# Side-chain swaps in a minibinder against GreA

The target is the bacterial transcription elongation factor GreA.

Target sequence: MTNQTVYLTPEGQQGLEEQLSQLMIQRREITKRIQEEREFGAFAEGGDFDEAKNELAFVEGRIRSIQQQLRNAVVVKEHTTRMVGLGSHVVVKRSDGSEGTYTIVGSPEANPREGRISNESPIGHALVGKGVGDEVSVEVPAGTLSLTVLEIT

Starting binder sequence: DDDEREEYEEMIMDLLEAIYERQGDDFDDDQEKKMENYMEGFNIDQLYELIEVMRWMLMEMEQ

Co-folded model of the target and the binder:
Amino acid sequence: MTNQTVYLTPEGQQGLEEQLSQLMIQRREITKRIQEEREFGAFAEGGDFDEAKNELAFVEGRIRSIQQQLRNAVVVKEHTTRMVGLGSHVVVKRSDGSEGTYTIVGSPEANPREGRISNESPIGHALVGKGVGDEVSVEVPAGTLSLTVLEIT
Amino acid sequence: DDDEREEYEEMIMDLLEAIYERQGDDFDDDQEKKMENYMEGFNIDQLYELIEVMRWMLMEMEQ
């Protein structure tokens, strides 16, 4: 299956643009170090030079990935409250009666420590398409958790 | 980054073993392999969420 479209909130788009800017700064710094070391012979030992080239390749891969995501992005500014989707703020009830709150975002925007979860993560995948009052099963190889959707905004 | 990913994967396997022990079931290579296949392709955020889900499962077992 090919999935080339990336759905983002406006905040998610901004976050990717900021990451891209920081990576471009890193790329310039690494490239400058490599060029200076080649010109002045500081890379007499191949190991440090190889490490710098690996770091550059990683940074360039990240830049390309983020540029691709931004190029393919559809920014979703509004969402329905009838069912869980990208941009939804979801309140759930856990089996112990406690409540949890999640915001459904695209993978590039995910930060589960802050409650922003991807529609492709275990909980996000289970919640997408559900309505208020629905019982949701989060299935993982270790077992199944049950949640109930209390609110969608 | 590779170190953080390996740390999370190790935590997931420890949690999986703990879940099986609380159920009174044997933890073997099949369960380990099934979890490895499930989390194949997960990024670091997805691994983190899986850890939280599995910790949550253990907490429910203790109640």

All structures and binding effects here are computational predictions, not experimental measurements.

## Step 1. L50V, M54F, E60K

In this binder, L50V, M54F and E60K together reduce predicted binding, so the starting sequence remains the working design. The shorter V50 loses the packing of L50 against target V140, although F54 now reaches V140 as well as A142. K60 gives up the glutamate's hydrogen bond to target S95 and only grazes S95 and D96. These losses may outweigh the added aromatic contact.

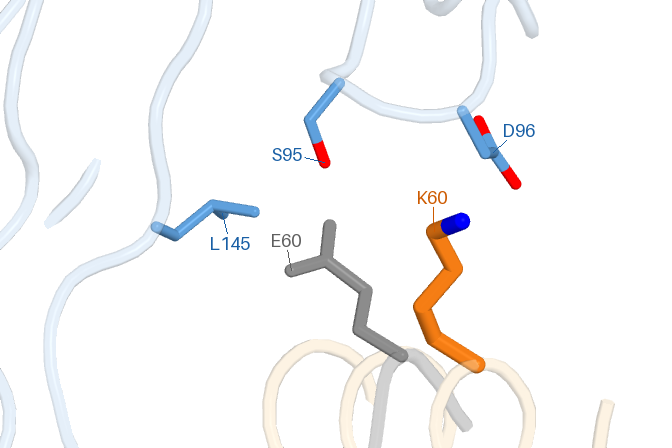
E60K near target S95, D96 and L145, with the old side chain in gray, the new one in orange and target residues in blue. In every panel, a dashed line is a polar contact in that particular model; the description keeps to bonds found in a majority of the models.

## Step 2. Y38M, F42I, Q63R

With Y38M, F42I and Q63R included, the binder is predicted to fall far short of the working design. No reliable bound structure emerges. In the working design, Y38 in the second helix rests on target V140 and P141, and F42 in the following loop covers P122, while Q63 hardly reaches D96. Aromatic rings stack well against proline, so removing both is a plausible cause.

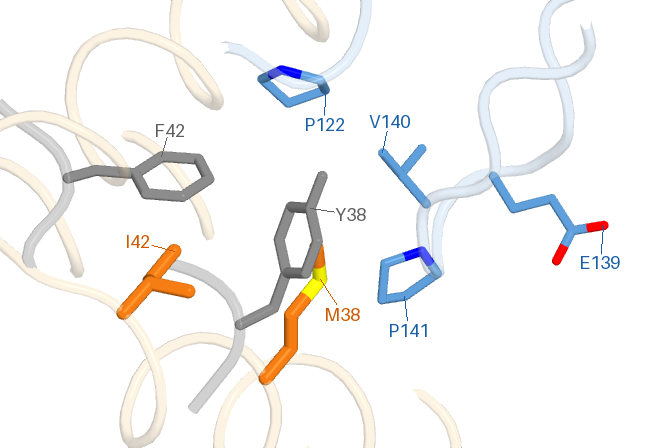
Y38M and F42I with target P122, E139, V140 and P141.

## Step 3. M35I, Y38L, E60Y

M35I, Y38L and E60Y together appear highly detrimental to predicted binding. The variant cannot be placed with confidence. Binder M35 and Y38 both lie against target P141, and branched aliphatic replacements may fit there poorly despite being hydrophobic. E60Y also removes the carboxylate that hydrogen-bonds to target S95.

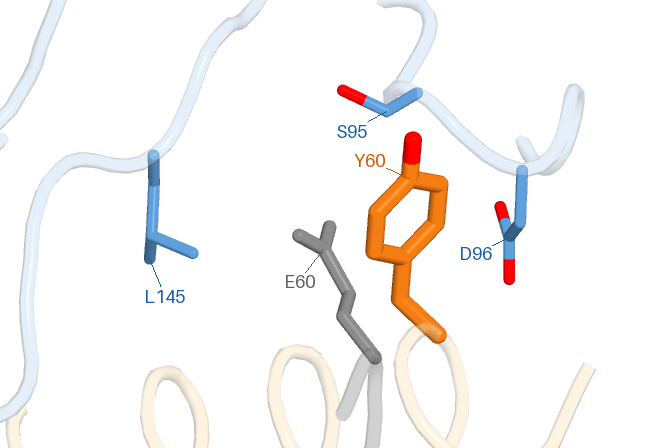
E60Y beside target S95, D96 and L145.

## Step 4. Y38D, Y48W, L50F

Per the model, binding after Y38D, Y48W and L50F drops sharply relative to the working design. The binding mode becomes uncertain. D38 puts a small, charged group where a ring covered target V140 and P141. The other swaps enlarge third-helix residues, Y48 against target P112 and R113 and L50 against V140, and could crowd those sites.

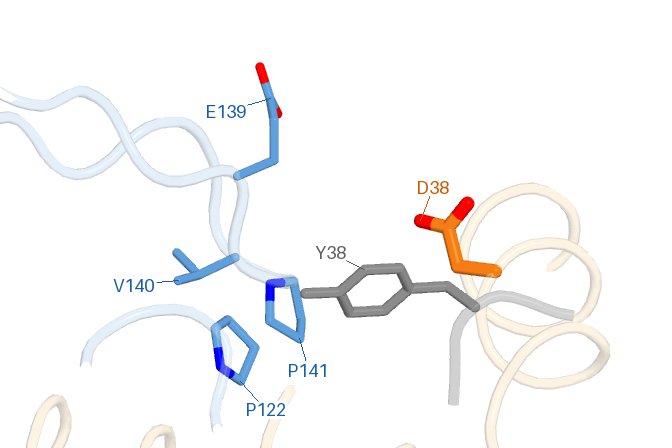
Y38D with target P122, E139, V140 and P141.

## Step 5. M35N, Y48W, W56K

The swaps M35N, Y48W and W56K greatly reduce predicted binding. No dependable complex is obtained. N35 offers less nonpolar surface to target P141, and K56 brings a positive charge near target R94, which W56 contacts along with L145 and L147. Y48W recurs from step 4, but its own effect cannot be separated.

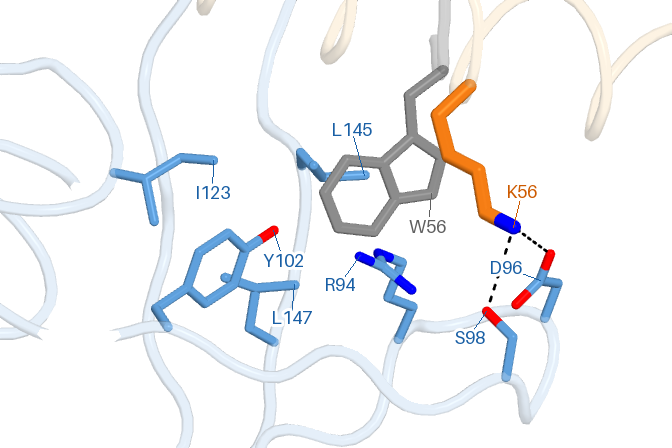
W56K among target residues including R94, D96, L145 and L147.

## Step 6. K34Y, Y48N, E60L

A binder carrying K34Y, Y48N and E60L is expected to underperform the working design by a wide margin. Its position on the target is unresolved. N48 lacks the ring that lies along target P112 and R113, and the L60 side chain cannot hydrogen-bond to S95. Tyrosine might suit target P141, which binder K34 touches, but no benefit is apparent in this combination.

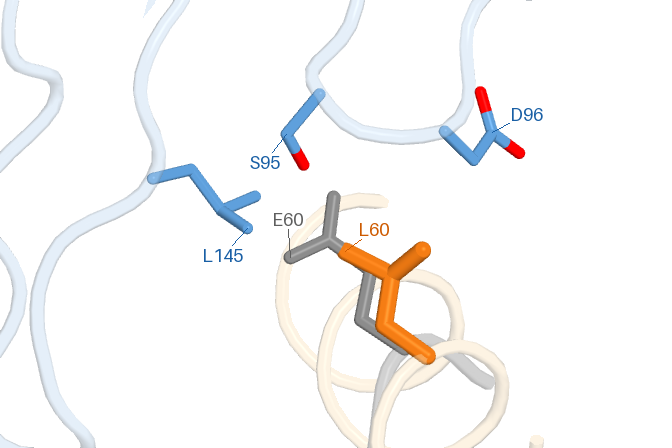
E60L near target S95, D96 and L145.

## Step 7. F42W, L50V, M57Q

The set F42W, L50V and M57Q appears very damaging to modelled binding. The model settles on no convincing arrangement. Q57 places a polar amide where methionine lies across target A142, G143 and L145, probably a poor match for that nonpolar surface. V50 again shortens a side chain facing target V140, and W42 adds bulk over P122.

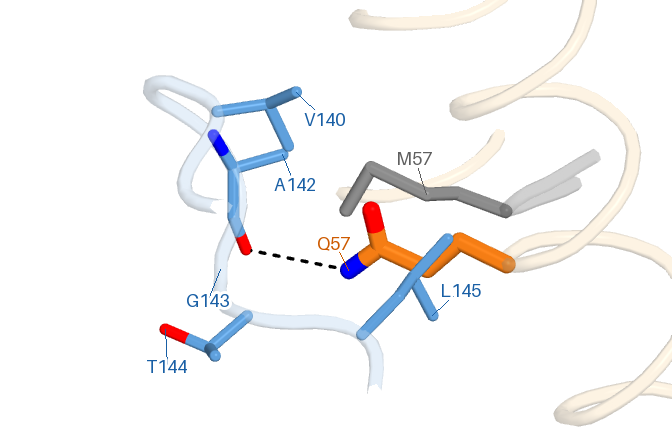
M57Q with target V140, A142, G143, T144 and L145.

## Step 8. M35I, Q46K, W56Y

After M35I, Q46K and W56Y, computed binding moves steeply downward. There is no trustworthy structure to inspect. Q46K replaces an amide that hydrogen-bonds to the backbone of target E120, while I35 and Y56 reshape side chains facing P141 and the R94/L145 patch, respectively. The earlier contacts do not explain so large a loss.

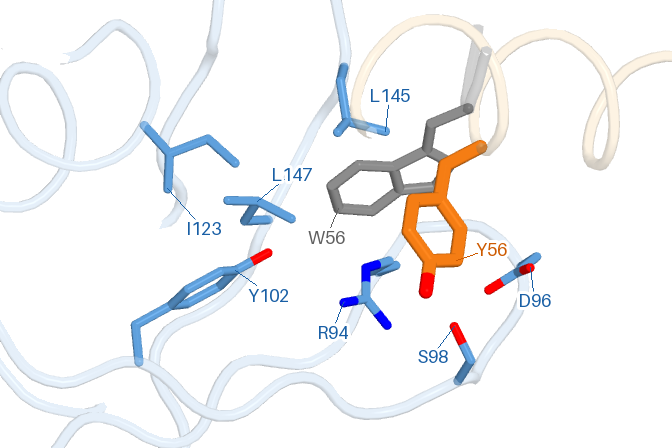
W56Y among target residues including R94, Y102, L145 and L147.

## Step 9. Y48M, E49K, L50Y

In this binder, Y48M, E49K and L50Y severely weaken predicted binding. The variant has no well-defined docking position. Binder E49 hydrogen-bonds to target S121 and the backbone of I123, and lysine cannot replace it as an acceptor, making this a likely contributor. The neighbouring swaps remove the ring facing target P112 and R113 and add a bulky one near V140.

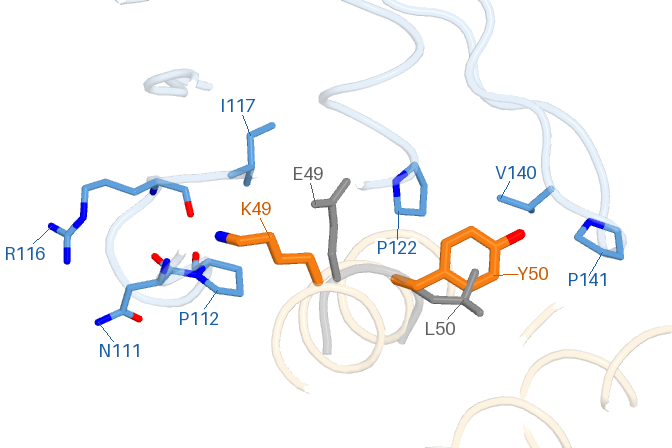
E49K and L50Y laid onto the earlier design's pose, with target residues including P112, P122, V140 and P141.

## Step 10. Y38E, M54I, W56D

With Y38E, M54I and W56D, the binder is predicted to trail the working design badly. Again, no credible complex forms in the model. E38 substitutes a charge for the ring on target V140 and P141, and I54 may not reach A142 as methionine does. The short D56 offers little packing surface to target L145 and L147. None of the swaps tried so far is carried forward.

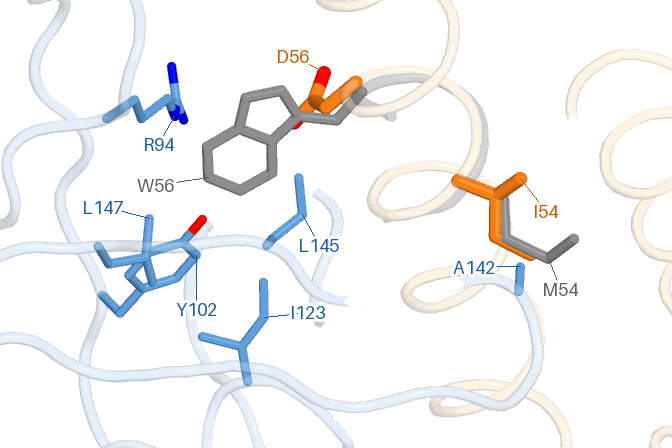
W56D and M54I laid onto the earlier design's pose, with target residues including R94, A142, L145 and L147.

## Step 11. Y8F, M54Y, M59K

Y8F, M54Y and M59K together appear beneficial to predicted binding, and the variant becomes the working design. Where M54 touched target A142, Y54 packs against V140 and hydrogen-bonds to the backbone of P141. The phenylalanine of step 1 lacks the hydroxyl for such a bond, which may matter, although the accompanying swaps differ.

F8 loses the tyrosine's hydrogen bond to target R113, but binder E4 gains a salt bridge to that arginine. Binder Y20 and Q23 engage target A142 as L16 and M57 release it. K59 only brushes target D96.

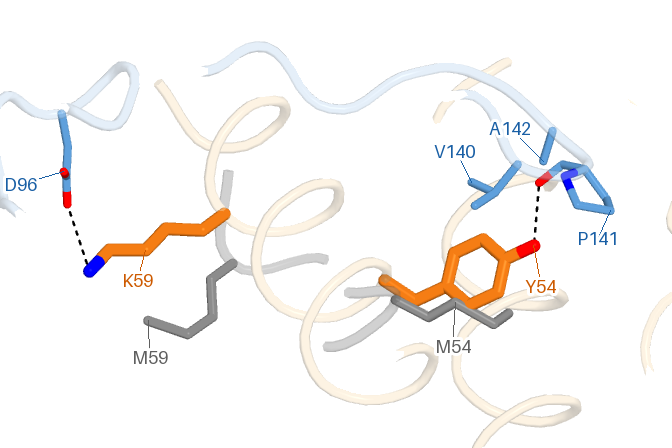
M54Y and M59K with target D96, V140, P141 and A142.

## Step 12. D45N, Q46M, W56E, M57L

Per the model, binding after D45N, Q46M, W56E and M57L moves upward, and all four swaps enter the working design. N45 retains the packing against target A110 and P112 and adds a hydrogen bond to the A110 backbone, which an amide can donate and a carboxylate cannot. M46 settles against target E120 and S121, which Q46 by this stage scarcely touches. Binder N43 also gains a hydrogen bond to target S107.

E56 keeps target L145 but loses R94 and D96, while L57 keeps G143 and L145 but loses V140 and T144. The gains at the start of the third helix may outweigh this thinner packing.

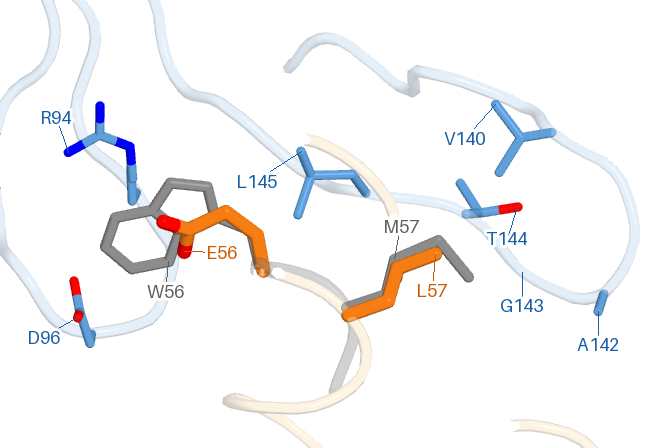
M57L and W56E with target residues including R94, V140, G143 and L145.

## Step 13. D25Q, E36R, E56I

D25Q, E36R and E56I leave predicted binding essentially unaltered, and the working design is retained. Binder positions 25 and 36 have no persistent target contact before or after. I56 adds packing against target R94 to that against L145, but binder N43 loses its bond to S107 and L50 leaves V140. These changes may cancel.

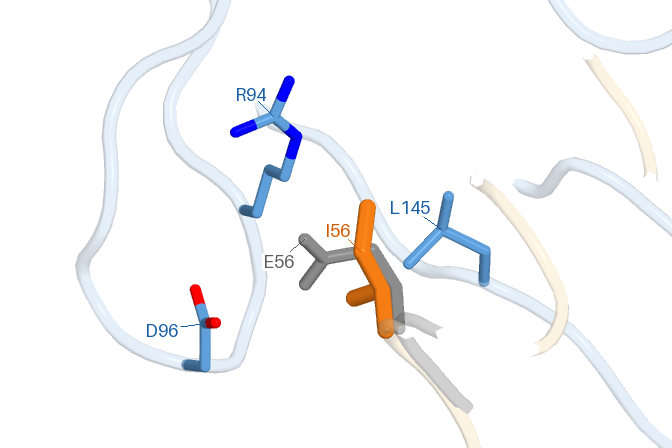
E56I near target R94, D96 and L145.

## Step 14. L16Y, M46I, Y54N

As long as L16Y, M46I and Y54N are included, the binder is expected to perform far below the working design, and the swaps are dropped. The bound geometry is undetermined. N54 is probably too short to both cover target V140 and bond to the P141 backbone as tyrosine does. I46 alters the side chain lying along target E120 and S121, and Y16 adds bulk near P141 and A142.

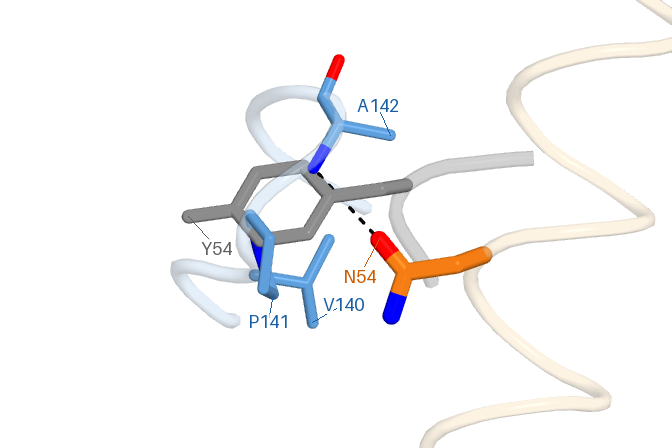
Y54N with target V140, P141 and A142.

## Step 15. M35I, N43S, E49L, Y54W

M35I, N43S, E49L and Y54W appear detrimental to predicted binding and are not kept. The binder adopts a different pose. L49 packs against target V128, while I35 grazes V74, S43 grazes H125, and W54 lightly touches V76 and L86. The hydrogen bonds from binder N43, E49 and Y54 are gone, suggesting that they help specify the original placement.

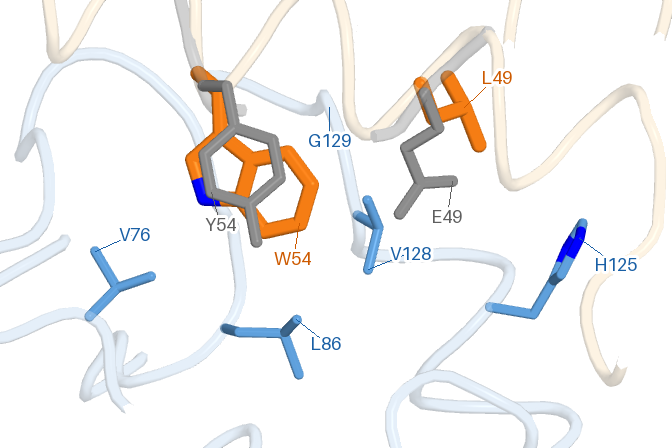
E49L and Y54W, with the old binder laid onto the new pose, near target V76, L86, H125, V128 and G129.

## Step 16. I19L, Q23N, E56V

After I19L, Q23N and E56V, modelled binding moves neither clearly up nor down, so the working design stands. L19 packs more closely against target A142, but the shorter N23 loses the hydrogen bond to its backbone. V56 contacts target R94 and D96 as well as L145. Binder Y38 and Q63 gain bonds to the target backbone, while N43 loses S107 and Y54 loses its packing on P141. The exchanges seem to balance.

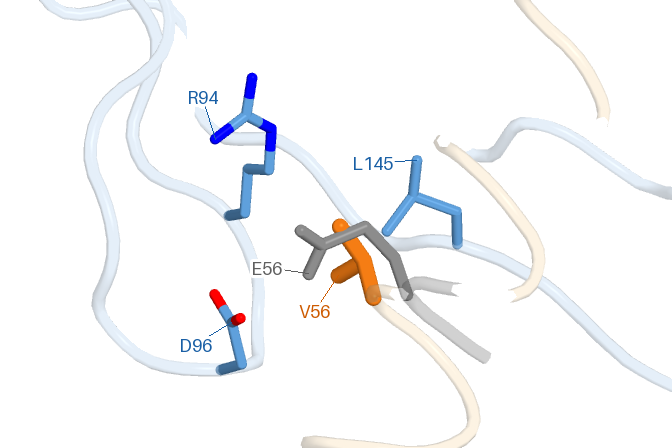
E56V beside target R94, D96 and L145.

## Step 17. D1S, V53I, E56I

In this binder, D1S, V53I and E56I boost predicted binding, giving a new working design. I53 contacts the same target residues as valine, I123, V140 and L145, and its extra carbon may fill this hydrophobic hollow better. I56 extends from target L145 to R94 and D96. Position 1 stays clear of the target. Because E56I brings no net gain in step 13, V53I is a plausible contributor, alone or with I56, but no variant isolates it.

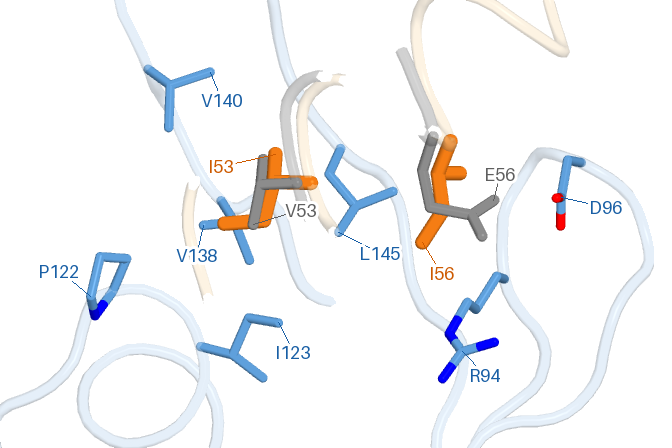
V53I and E56I with target residues including R94, I123, V140 and L145.

## Step 18. Y38R, L57I, E60Q

With Y38R, L57I and E60Q, the binder is predicted to underperform the working design substantially, and the swaps are discarded. R38 keeps target P141 but loses V140. Nearby, binder F42 leaves target P122, and M46 leaves E120 and S121. I57 retains target G143 and L145 and adds T144, while Q60 preserves the hydrogen bond to S95. The lost contacts cluster near position 38, suggesting that its ring helps support that part of the interface.

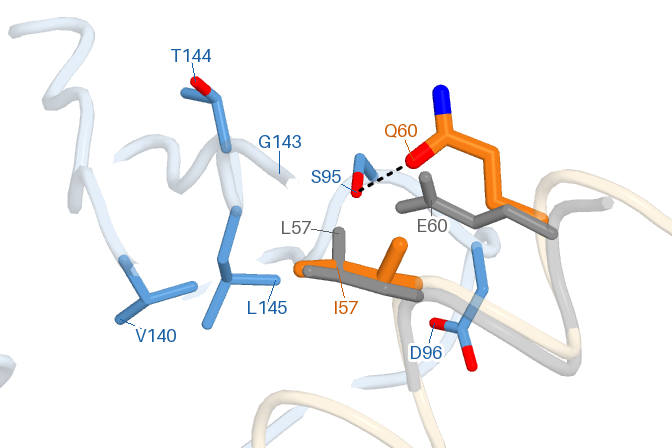
L57I and E60Q with target residues including S95, D96, G143 and L145.

## The resulting design

The best design is that of step 17, with a confidently modelled interface and far better predicted binding than the start. It carries D1S, Y8F, D45N, Q46M, V53I, M54Y, W56I, M57L and M59K.

Final binder sequence: SDDEREEFEEMIMDLLEAIYERQGDDFDDDQEKKMENYMEGFNINMLYELIEIYRILLKEMEQ

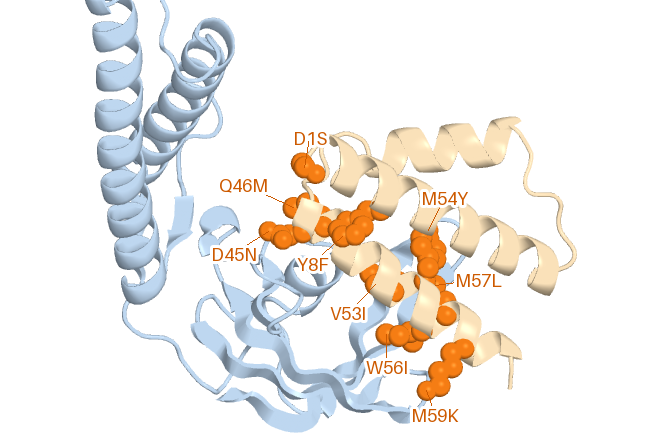
The final complex, with the target in pale blue, the binder in pale orange and side chains that differ from the start as orange spheres.

## What the predictions favor for GreA

The predictions favor hydrophobic coverage of target I123, V140 and L145, supplied by binder L50, I53 and L57 in the third helix. Around this core, they favor rings against the target's prolines: binder Y38 and Y54 at P141, beside M35, with F42 at P122 and Y48 at P112. Position 56 is more permissive, accepting glutamate, valine or isoleucine in the later designs.

Favored polar contacts often engage the target backbone. Binder N45 bonds to A110, E49 to I123 and S121, Y54 to P141, and Q23 to A142. At the edges, binder E60 bonds to S95, E4 pairs with R113, and M46 lies along E120 and S121.

The predictions argue against replacing Y38, Y48 or E49, resizing L50, exchanging Y54 for asparagine or tryptophan, or putting a polar side chain at 57. Every variant with such a change fares worse, although swaps always come in groups, so each preference remains an inference.